# Minibinder variants against Gem-associated protein 7-like isoform X2

The target is Gem-associated protein 7-like isoform X2 from Diaphorina citri.

Target sequence, possibly a single domain: MDVDRTSSRSDEEIAAEMREKFLKTMSSLSGQPCTINMFERTVVTAEFQGTNSDLTEFYVRNLKTPIGTFHEHALLRVDDIVDIEI

Starting binder sequence: MSRKVKIILNPEEVEEEEDEEVIRVENENGEEIEVRLDDDVEWIIAIFPERFRDQYERFARRLARRFEVTEFNFRASDGKTYYVAIAFRRRR

In silico complex, binder last:
């Protein structure tokens, strides 16, 4: 009988499954142009690449700032981001 | 069809407006975001710190008016727990 295996799915196992689903969702957006609203009403544009599993950093490419600065690769701290529009 | 996605990070205040189609969200840095339920955004992804569970619940309830919402939480490797809503706009 497989009832014990079904009933043995813990909250931790369910949470891990959902985290993997979330990260796969993030990965599916990789390569899309995005607008990132940051601290101090700073708006930047970039190519979305992904996030780390701790949700502390977002990786982007071709970051362009309002003052004309360009970064081919950038890690943006989640604490500095208000939202991301893709 | 172009996809439009909005990812909202670390909100800590959620204010309901008289306009039922508007939610105001403020993060820990004091930045305010207006979230409209009647625009063309297809996906909304919102990530709330656990300590703002009540605000998360209010936000998710309002999203459910126009979006199909999948909710979960997870513990990051830094020990912090987050509530996540992944909302996809319903086709009526």
């Amino acid at each position: 009988m497989d009832v014990d295996r079904t009933s043995s799915r813990s909250d931790e196992e369910i949470a891990a499954e959902m985290r993997e689903k979330f990260l796969k969702t993030m990965s599916s957006l990789s390569g899309q142009p995005c607008t990132i609203n940051m601290f101090e009403r700073t708006v930047v544009t970039a190519e979305f690449q992904g996030t780390n599993s701790d949700l502390t950093e977002f990786y982007v490419r071709n970051l362009k700032t309002p003052i004309g600065t360009f970064h081919e690769h950038a890690l943006l701290r989640v604490d500095d981001i208000v939202d991301i529009e893709i | 069809m172009s996809r439009k996605v909005k990812i909202i990070l670390n909100p800590e205040e959620v204010e309901e407006e008289e306009d039922e189609e508007v939610i105001r969200v403020e993060n820990e840095n004091g930045e305010e975001i207006e979230v409209r339920l009647d625009d063309d955004v297809e996906w909304i992804i919102a990530i709330f710190p656990e300590r703002f569970r009540d605000q998360y619940e209010r936000f998710a309830r309002r999203l459910a008016r126009r979006f199909e919402v999948t909710e979960f939480n997870f513990r990051a490797s830094d020990g912090k727990t987050y509530y996540v809503a992944i909302a996809f706009r319903r086709r009526r």

All structures and binding effects here are computed and would need confirming by experiment.

## 1. V5A and I7V

The starting binder is the first reference. In its first strand, V5 rests against target L29 and I86, and I7 against target M26 and I84. Both also form backbone hydrogen bonds with a target strand.

For this binder, V5A with I7V is predicted to hinder binding severely. No reliable bound arrangement emerges, and both mutations are dropped. The shorter side chains probably leave too much hydrophobic surface uncovered for backbone pairing to compensate.

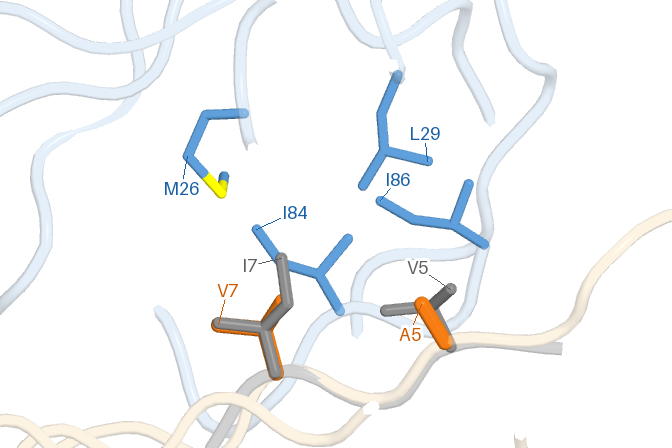
Binder mutations V5A and I7V, with old side chains in gray, new ones in orange, and target M26, L29, I84 and I86 in blue. The close-ups each come from a single predicted structure, whose polar contacts are dashed; the discussion ignores those that don't recur across predictions.

## 2. L9R and D78A

Binder L9, in strand 1, sits among target F58, V78 and I81 and pairs with the V82 backbone. Binder loop residue D78 grazes target D54 and T56.

For the binder carrying L9R and D78A, predicted association is strongly disfavored relative to the reference. The binder cannot be placed with confidence, and the reference stands. A charge in the hydrophobic site around L9 is the likelier cause, though neither mutation is tested alone.

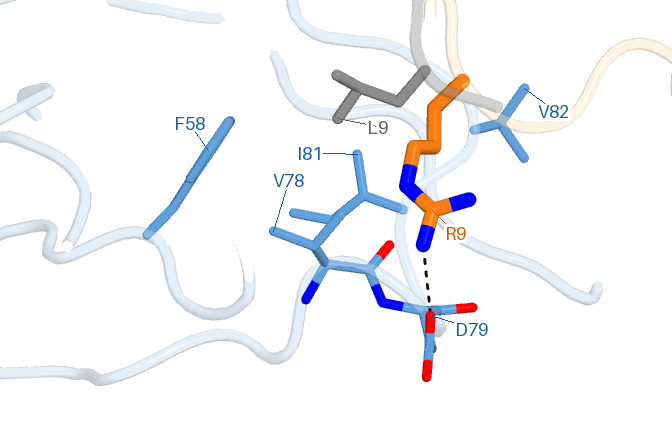
L9R with target F58, V78, D79, I81 and V82.

## 3. A76F and S77E

Binder A76, in strand 6, touches target D54, to which the following loop residue, S77, hydrogen-bonds.

The A76F/S77E mutant looks like a step backward in the predictions and is set aside. F76 reaches target R19, F22, D54 and L55, while E77 bonds to target S53 instead of D54. Binder F74 loses target L55, suggesting that the added ring competes with an existing contact.

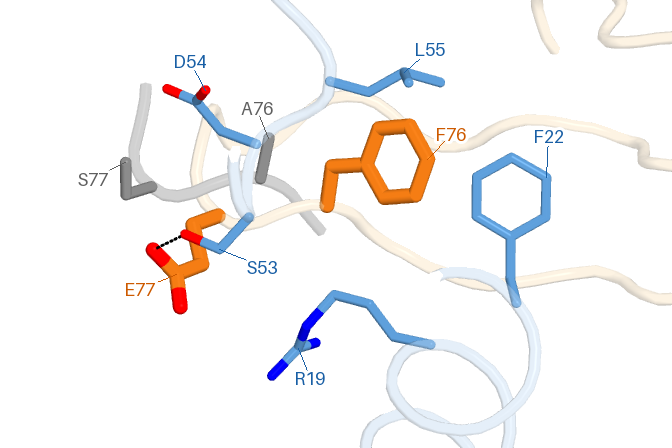
A76F and S77E with target R19, F22, S53, D54 and L55.

## 4. N29R and N73P

Binder loop residue N29 lies against target F39, and N73, in strand 6, only brushes target A15.

For this binder, N29R with N73P is expected to help binding, and the variant becomes the reference. R29 keeps the F39 contact and adds a hydrogen bond to the target D79 backbone and a salt bridge to D80. P73 has no lasting contact. Binder S77 switches from target D54 to S53, and binder L9 loses its backbone pairing. Arginine's reach toward the acidic patch plausibly explains the gain, although proline may contribute.

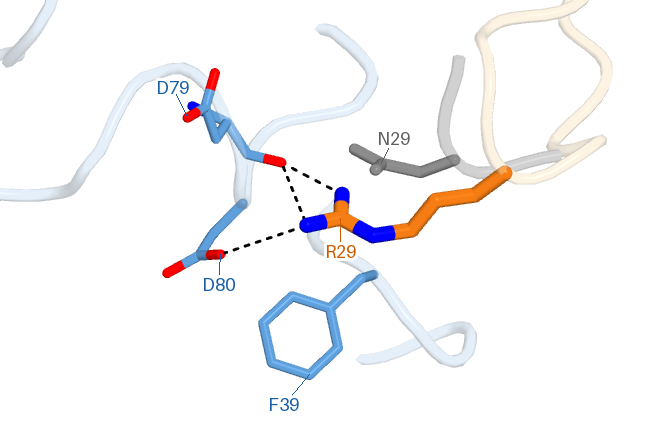
N29R with target F39, D79 and D80.

## 5. F72Y and A76L

In binder strand 6, F72 meets M18 and F22 on a target helix, and A76 meets target D54.

With F72Y and A76L, modelled association is heavily disfavored relative to the reference, so neither is kept. Y72 touches target I14 and M18 but leaves F22. L76 extends to target L55, and binder I45 trades target M26 for F22. A hydroxyl at a nonpolar site and extra bulk at position 76 may both unsettle the packing.

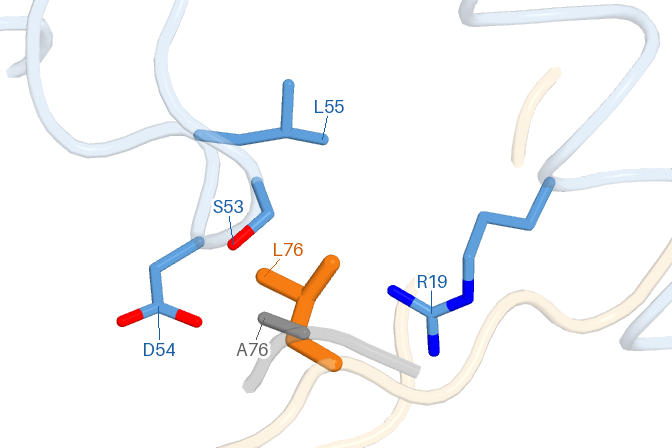
A76L with target R19, S53, D54 and L55.

## 6. E31P and D78N

Both positions lie in binder loops. E31 contacts target F39 and V82 and hydrogen-bonds to the E40 backbone. D78 sits against target D54, another negative charge.

The E31P/D78N mutant looks like a computed improvement and takes over as the reference. P31 only skims target V82, while N78 stays against D54. Binder L9 regains its pairing with target V82, and binder N10 bonds to the target V78 backbone. Relief of charge repulsion is a likely benefit, and proline may steady its loop.

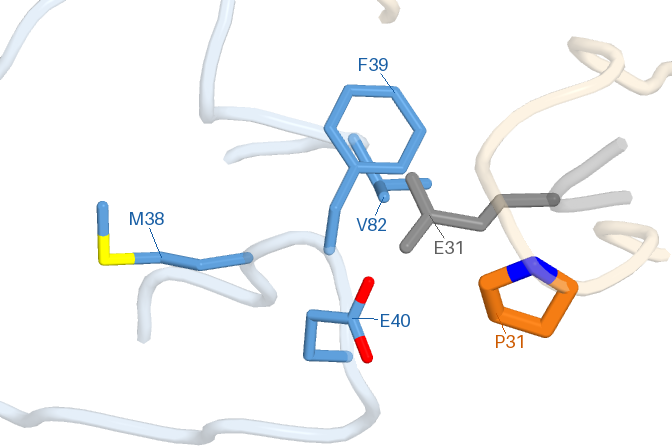
E31P with target M38, F39, E40 and V82.

## 7. I33V and F74Y

Binder I33, in strand 4, leans on target V82 and D83. Binder F74, in strand 6, lies among target R19, F22 and L55.

For this binder, I33V with F74Y is predicted to help binding, and both carry forward. V33 makes lighter contact, while Y74 keeps the ring's partners and adds a hydrogen bond to the target S53 backbone. A hydroxyl that finds a partner without sacrificing packing probably accounts for the gain, though its effect is not isolated.

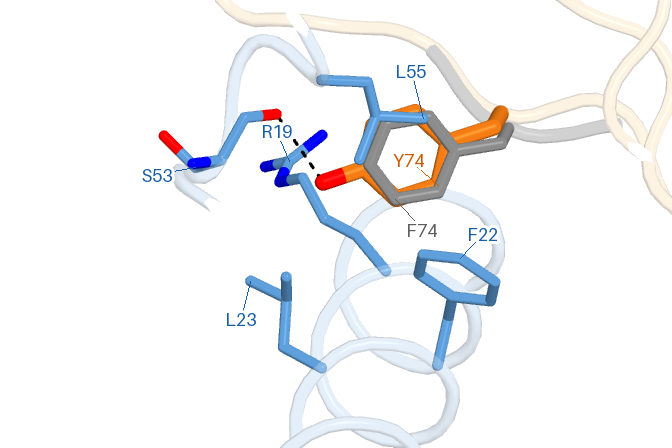
F74Y with target R19, F22, L23, S53 and L55.

## 8. L9F and N10E

Binder L9 occupies the site formed by target F58, V78 and I81. Its loop neighbor N10 lightly touches target V78 and D79.

For the binder carrying L9F and N10E, computed association is disfavored relative to the reference, which stays. F9 adds target I84, but binder I7 loses target F48, and E10 lies near target D79. Crowding by the ring, repulsion between the acids, or both could be responsible.

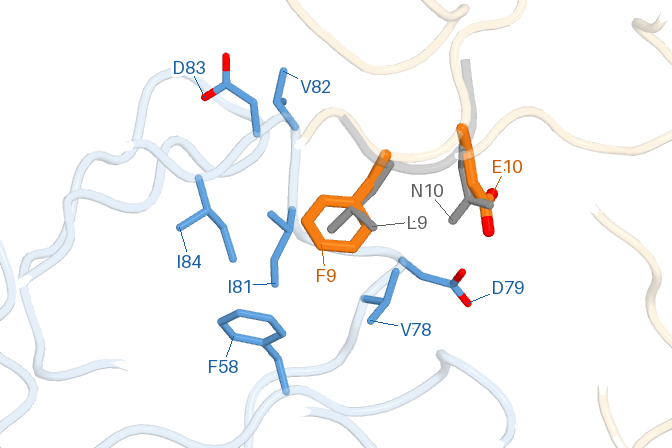
L9F and N10E with target F58, V78, D79, I81 and I84.

## 9. K6G and A76E

Binder K6, in strand 1, forms salt bridges with target D83 and E85. Binder A76 adjoins target D54.

In the predictions, the K6G/A76E mutant looks like a large step backward, and it is discarded. The salt bridges vanish, E76 only grazes target D54, L55 and T56, and binder N78 loses its hold on D54. Glycine may also loosen the strand, while glutamate probably suits the acidic target loop poorly.

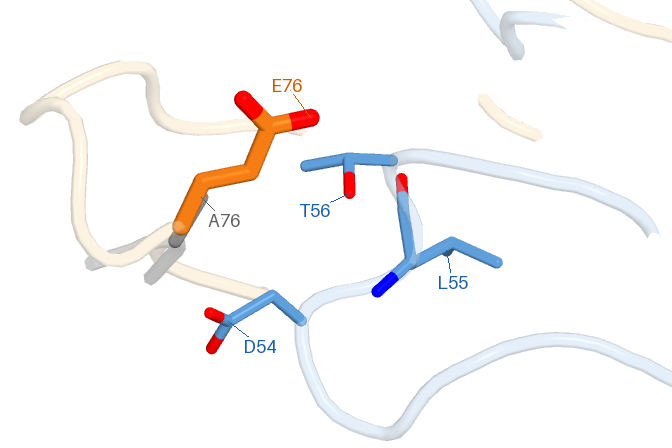
A76E with target D54, L55 and T56, the old binder overlaid on the new pose.

## 10. I45Y and F72M

Binder I45, in strand 5, touches target M26, while binder F72 covers target M18 and F22.

For this binder, I45Y with F72M is expected to hinder binding, so the reference is unchanged. Y45 contacts target T25 and M26, and M72 retains M18 and F22, but binder W43 loses target L29. Tyrosine may crowd W43, and flexible methionine may fit the helix less snugly than a ring.

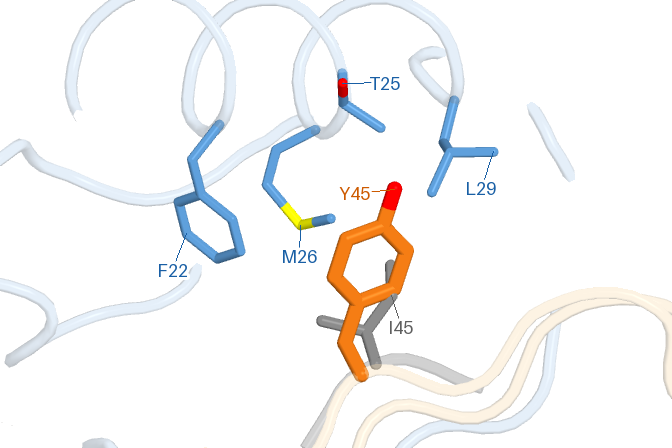
I45Y with target F22, T25, M26 and L29.

## 11. V5F and L9D

Binder V5 contacts target L29 and I86, and binder L9 contacts target F58, V78 and I81. Both take part in the strand pairing.

With V5F and L9D, predicted association is far less favorable than for the reference, and the variant is dropped. The binder docks differently, with neither residue in steady contact. As with arginine, the likely problem is a charge at position 9, possibly compounded by bulk at position 5.

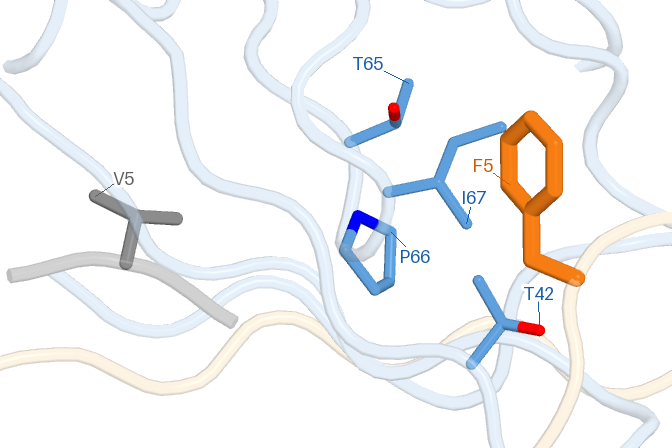
V5F with target T42, T65, P66 and I67, the old binder overlaid on the new pose.

## 12. V33A, R75F and A76G

Binder V33 brushes target V82 and D83. In binder strand 6, R75 touches target A15 and bonds through its backbone to target R19, while A76 meets target D54.

The V33A/R75F/A76G mutant looks like a modelled setback and is not kept. A33 contacts target D83, F75 preserves the arginine's interactions, and G76 only skims target S53 and D54. Glycine's flexibility and missing methyl group may matter, but the contacts offer no clear explanation.

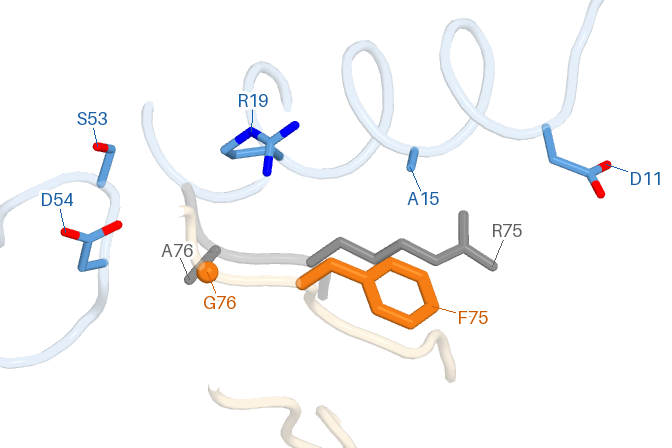
R75F and A76G with target D11, A15, R19, S53 and D54.

## 13. V33M, I47Y and Y74L

Binder V33 lightly contacts target V82 and D83, and I47, in strand 5, meets target F22 and L55. Binder Y74 nestles among target R19, F22, S53 and L55.

For this binder, the three mutations are predicted to hinder binding, and none is retained. The binder shifts. M33 lies against target V82 and D83, and Y47 bonds to the target D54 backbone but leaves F22. L74 loses the tyrosine's interactions and merely grazes D54. Poorer filling around target F22 probably outweighs the new contacts.

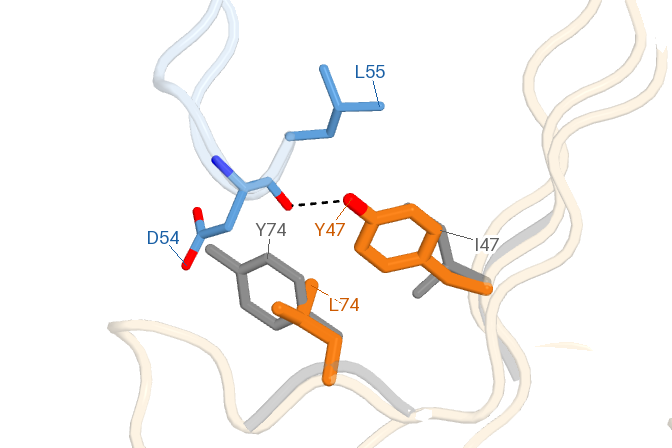
Y74L and I47Y with target D54 and L55, the old binder overlaid on the new pose.

## 14. S2P, K4R and I86M

Binder loop residue S2 has no lasting contact, and K4, in strand 1, pairs with the backbone of target I86. The binder's own I86, in strand 7, just reaches target F22 and T25.

The S2P/K4R/I86M mutant looks like an improvement in the predictions and becomes the reference. M86 settles against target F22, P2 stays uninvolved, and R4 loses the backbone pairing. Binder N10 gains a bond to the target I81 backbone, while binder L9 and R75 lose target V78 and A15, respectively. Better coverage of F22 is a plausible reason, but the mutations are not separated.

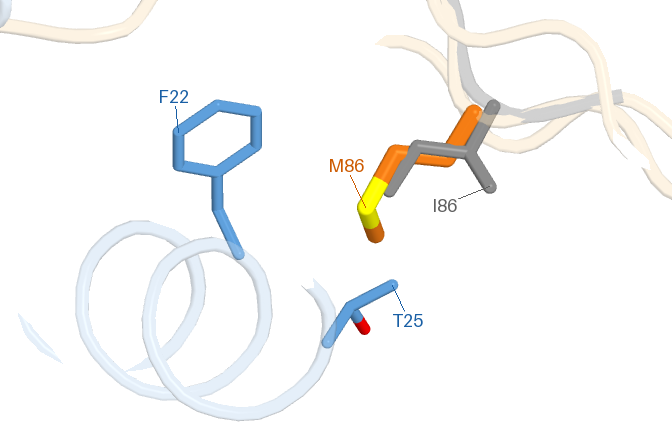
Binder I86M with target F22 and T25.

## 15. R75P and S77P

The backbone of binder R75 hydrogen-bonds to target R19. Binder S77 bonds to target D54 through both backbone and side chain.

For the binder carrying R75P and S77P, computed association is disfavored relative to the reference, which is retained. Those bonds disappear, leaving P75 grazing R19 and P77 against target S53 and D54. Binder N10 also loses its bonds to the target. Proline has neither a backbone NH nor a hydroxyl, which likely explains the loss at position 77.

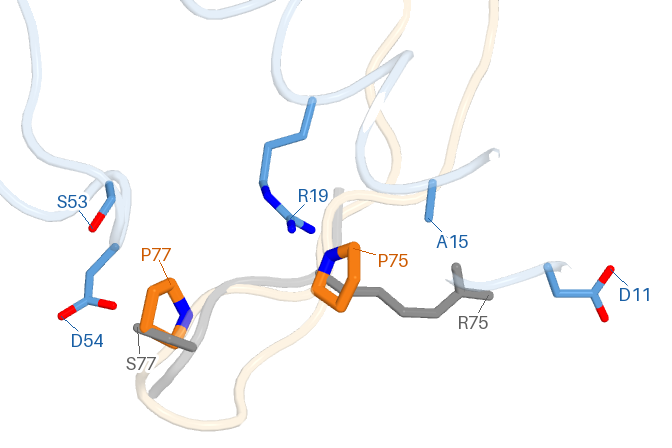
R75P and S77P with target D11, A15, R19, S53 and D54.

## 16. N27L and F72Y

Binder loop residue N27 rests on target F39, and binder F72 on target M18 and F22.

The N27L/F72Y mutant looks like a major predicted step backward and is dropped. L27 adds target V82, but Y72 loses F22, and binder L9 and N10 lose their hydrogen bonds to the target. Both variants containing F72Y lose that F22 contact and fare much worse, which implicates the hydroxyl without proving it responsible.

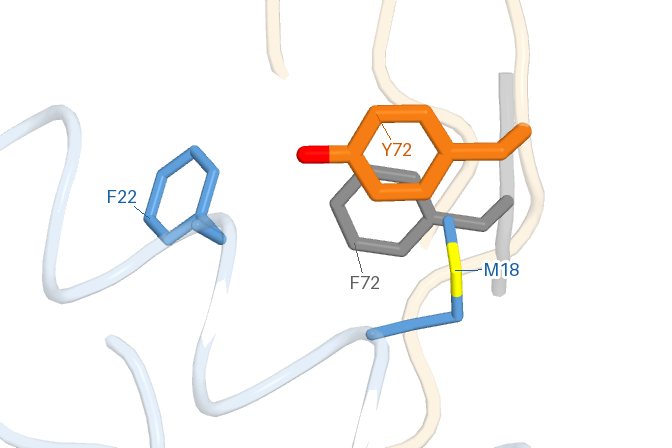
F72Y with target M18 and F22.

## The final design

Variant 14 is the best overall and is predicted to bind far better than the starting design. It carries S2P, K4R, N29R, E31P, I33V, N73P, F74Y, D78N and I86M.

Final binder sequence: MPRRVKIILNPEEVEEEEDEEVIRVENERGPEVEVRLDDDVEWIIAIFPERFRDQYERFARRLARRFEVTEFPYRASNGKTYYVAMAFRRRR

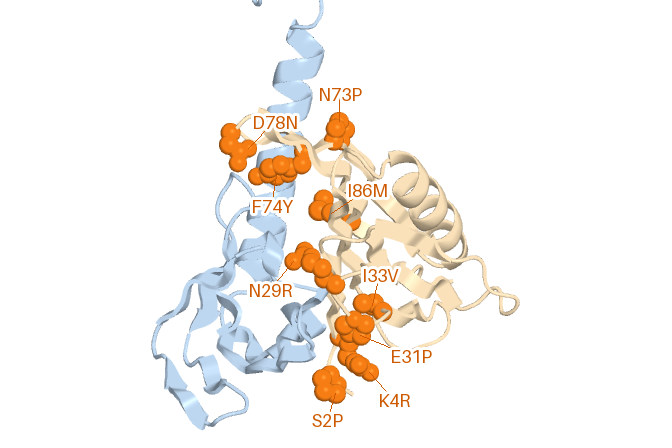
The final complex, with the target in pale blue, the binder in pale orange, and side chains that differ from the start as orange spheres.

## What the target wants from a binder

Because mutations come in groups, preferences at single positions are inferred. The predictions favor a first strand that pairs with target V82, I84 and I86, with medium-sized aliphatic side chains at binder positions 5, 7 and 9. They also favor positive charge near the target's acids: binder K6 by D83 and E85, and binder R29 by D79 and D80.

Along the target helix from M18 to L29, and especially at F22, the favored binder surface is hydrophobic: W43, I45, I47, F72, V84 and M86. At the target's S53 to L55 loop, the predictions prefer binder Y74 for its ring and hydroxyl, a small alanine at 76, a hydrogen-bonding serine at 77 and a neutral asparagine at 78.

In the binder, they argue against charge at 9, shortening 5 and 7 together, acids facing target D54 or D79, tyrosine at 72 and prolines at 75 and 77. Extra bulk at 9, 45 or 76 is also disfavored, as its new contacts come with losses for neighboring residues.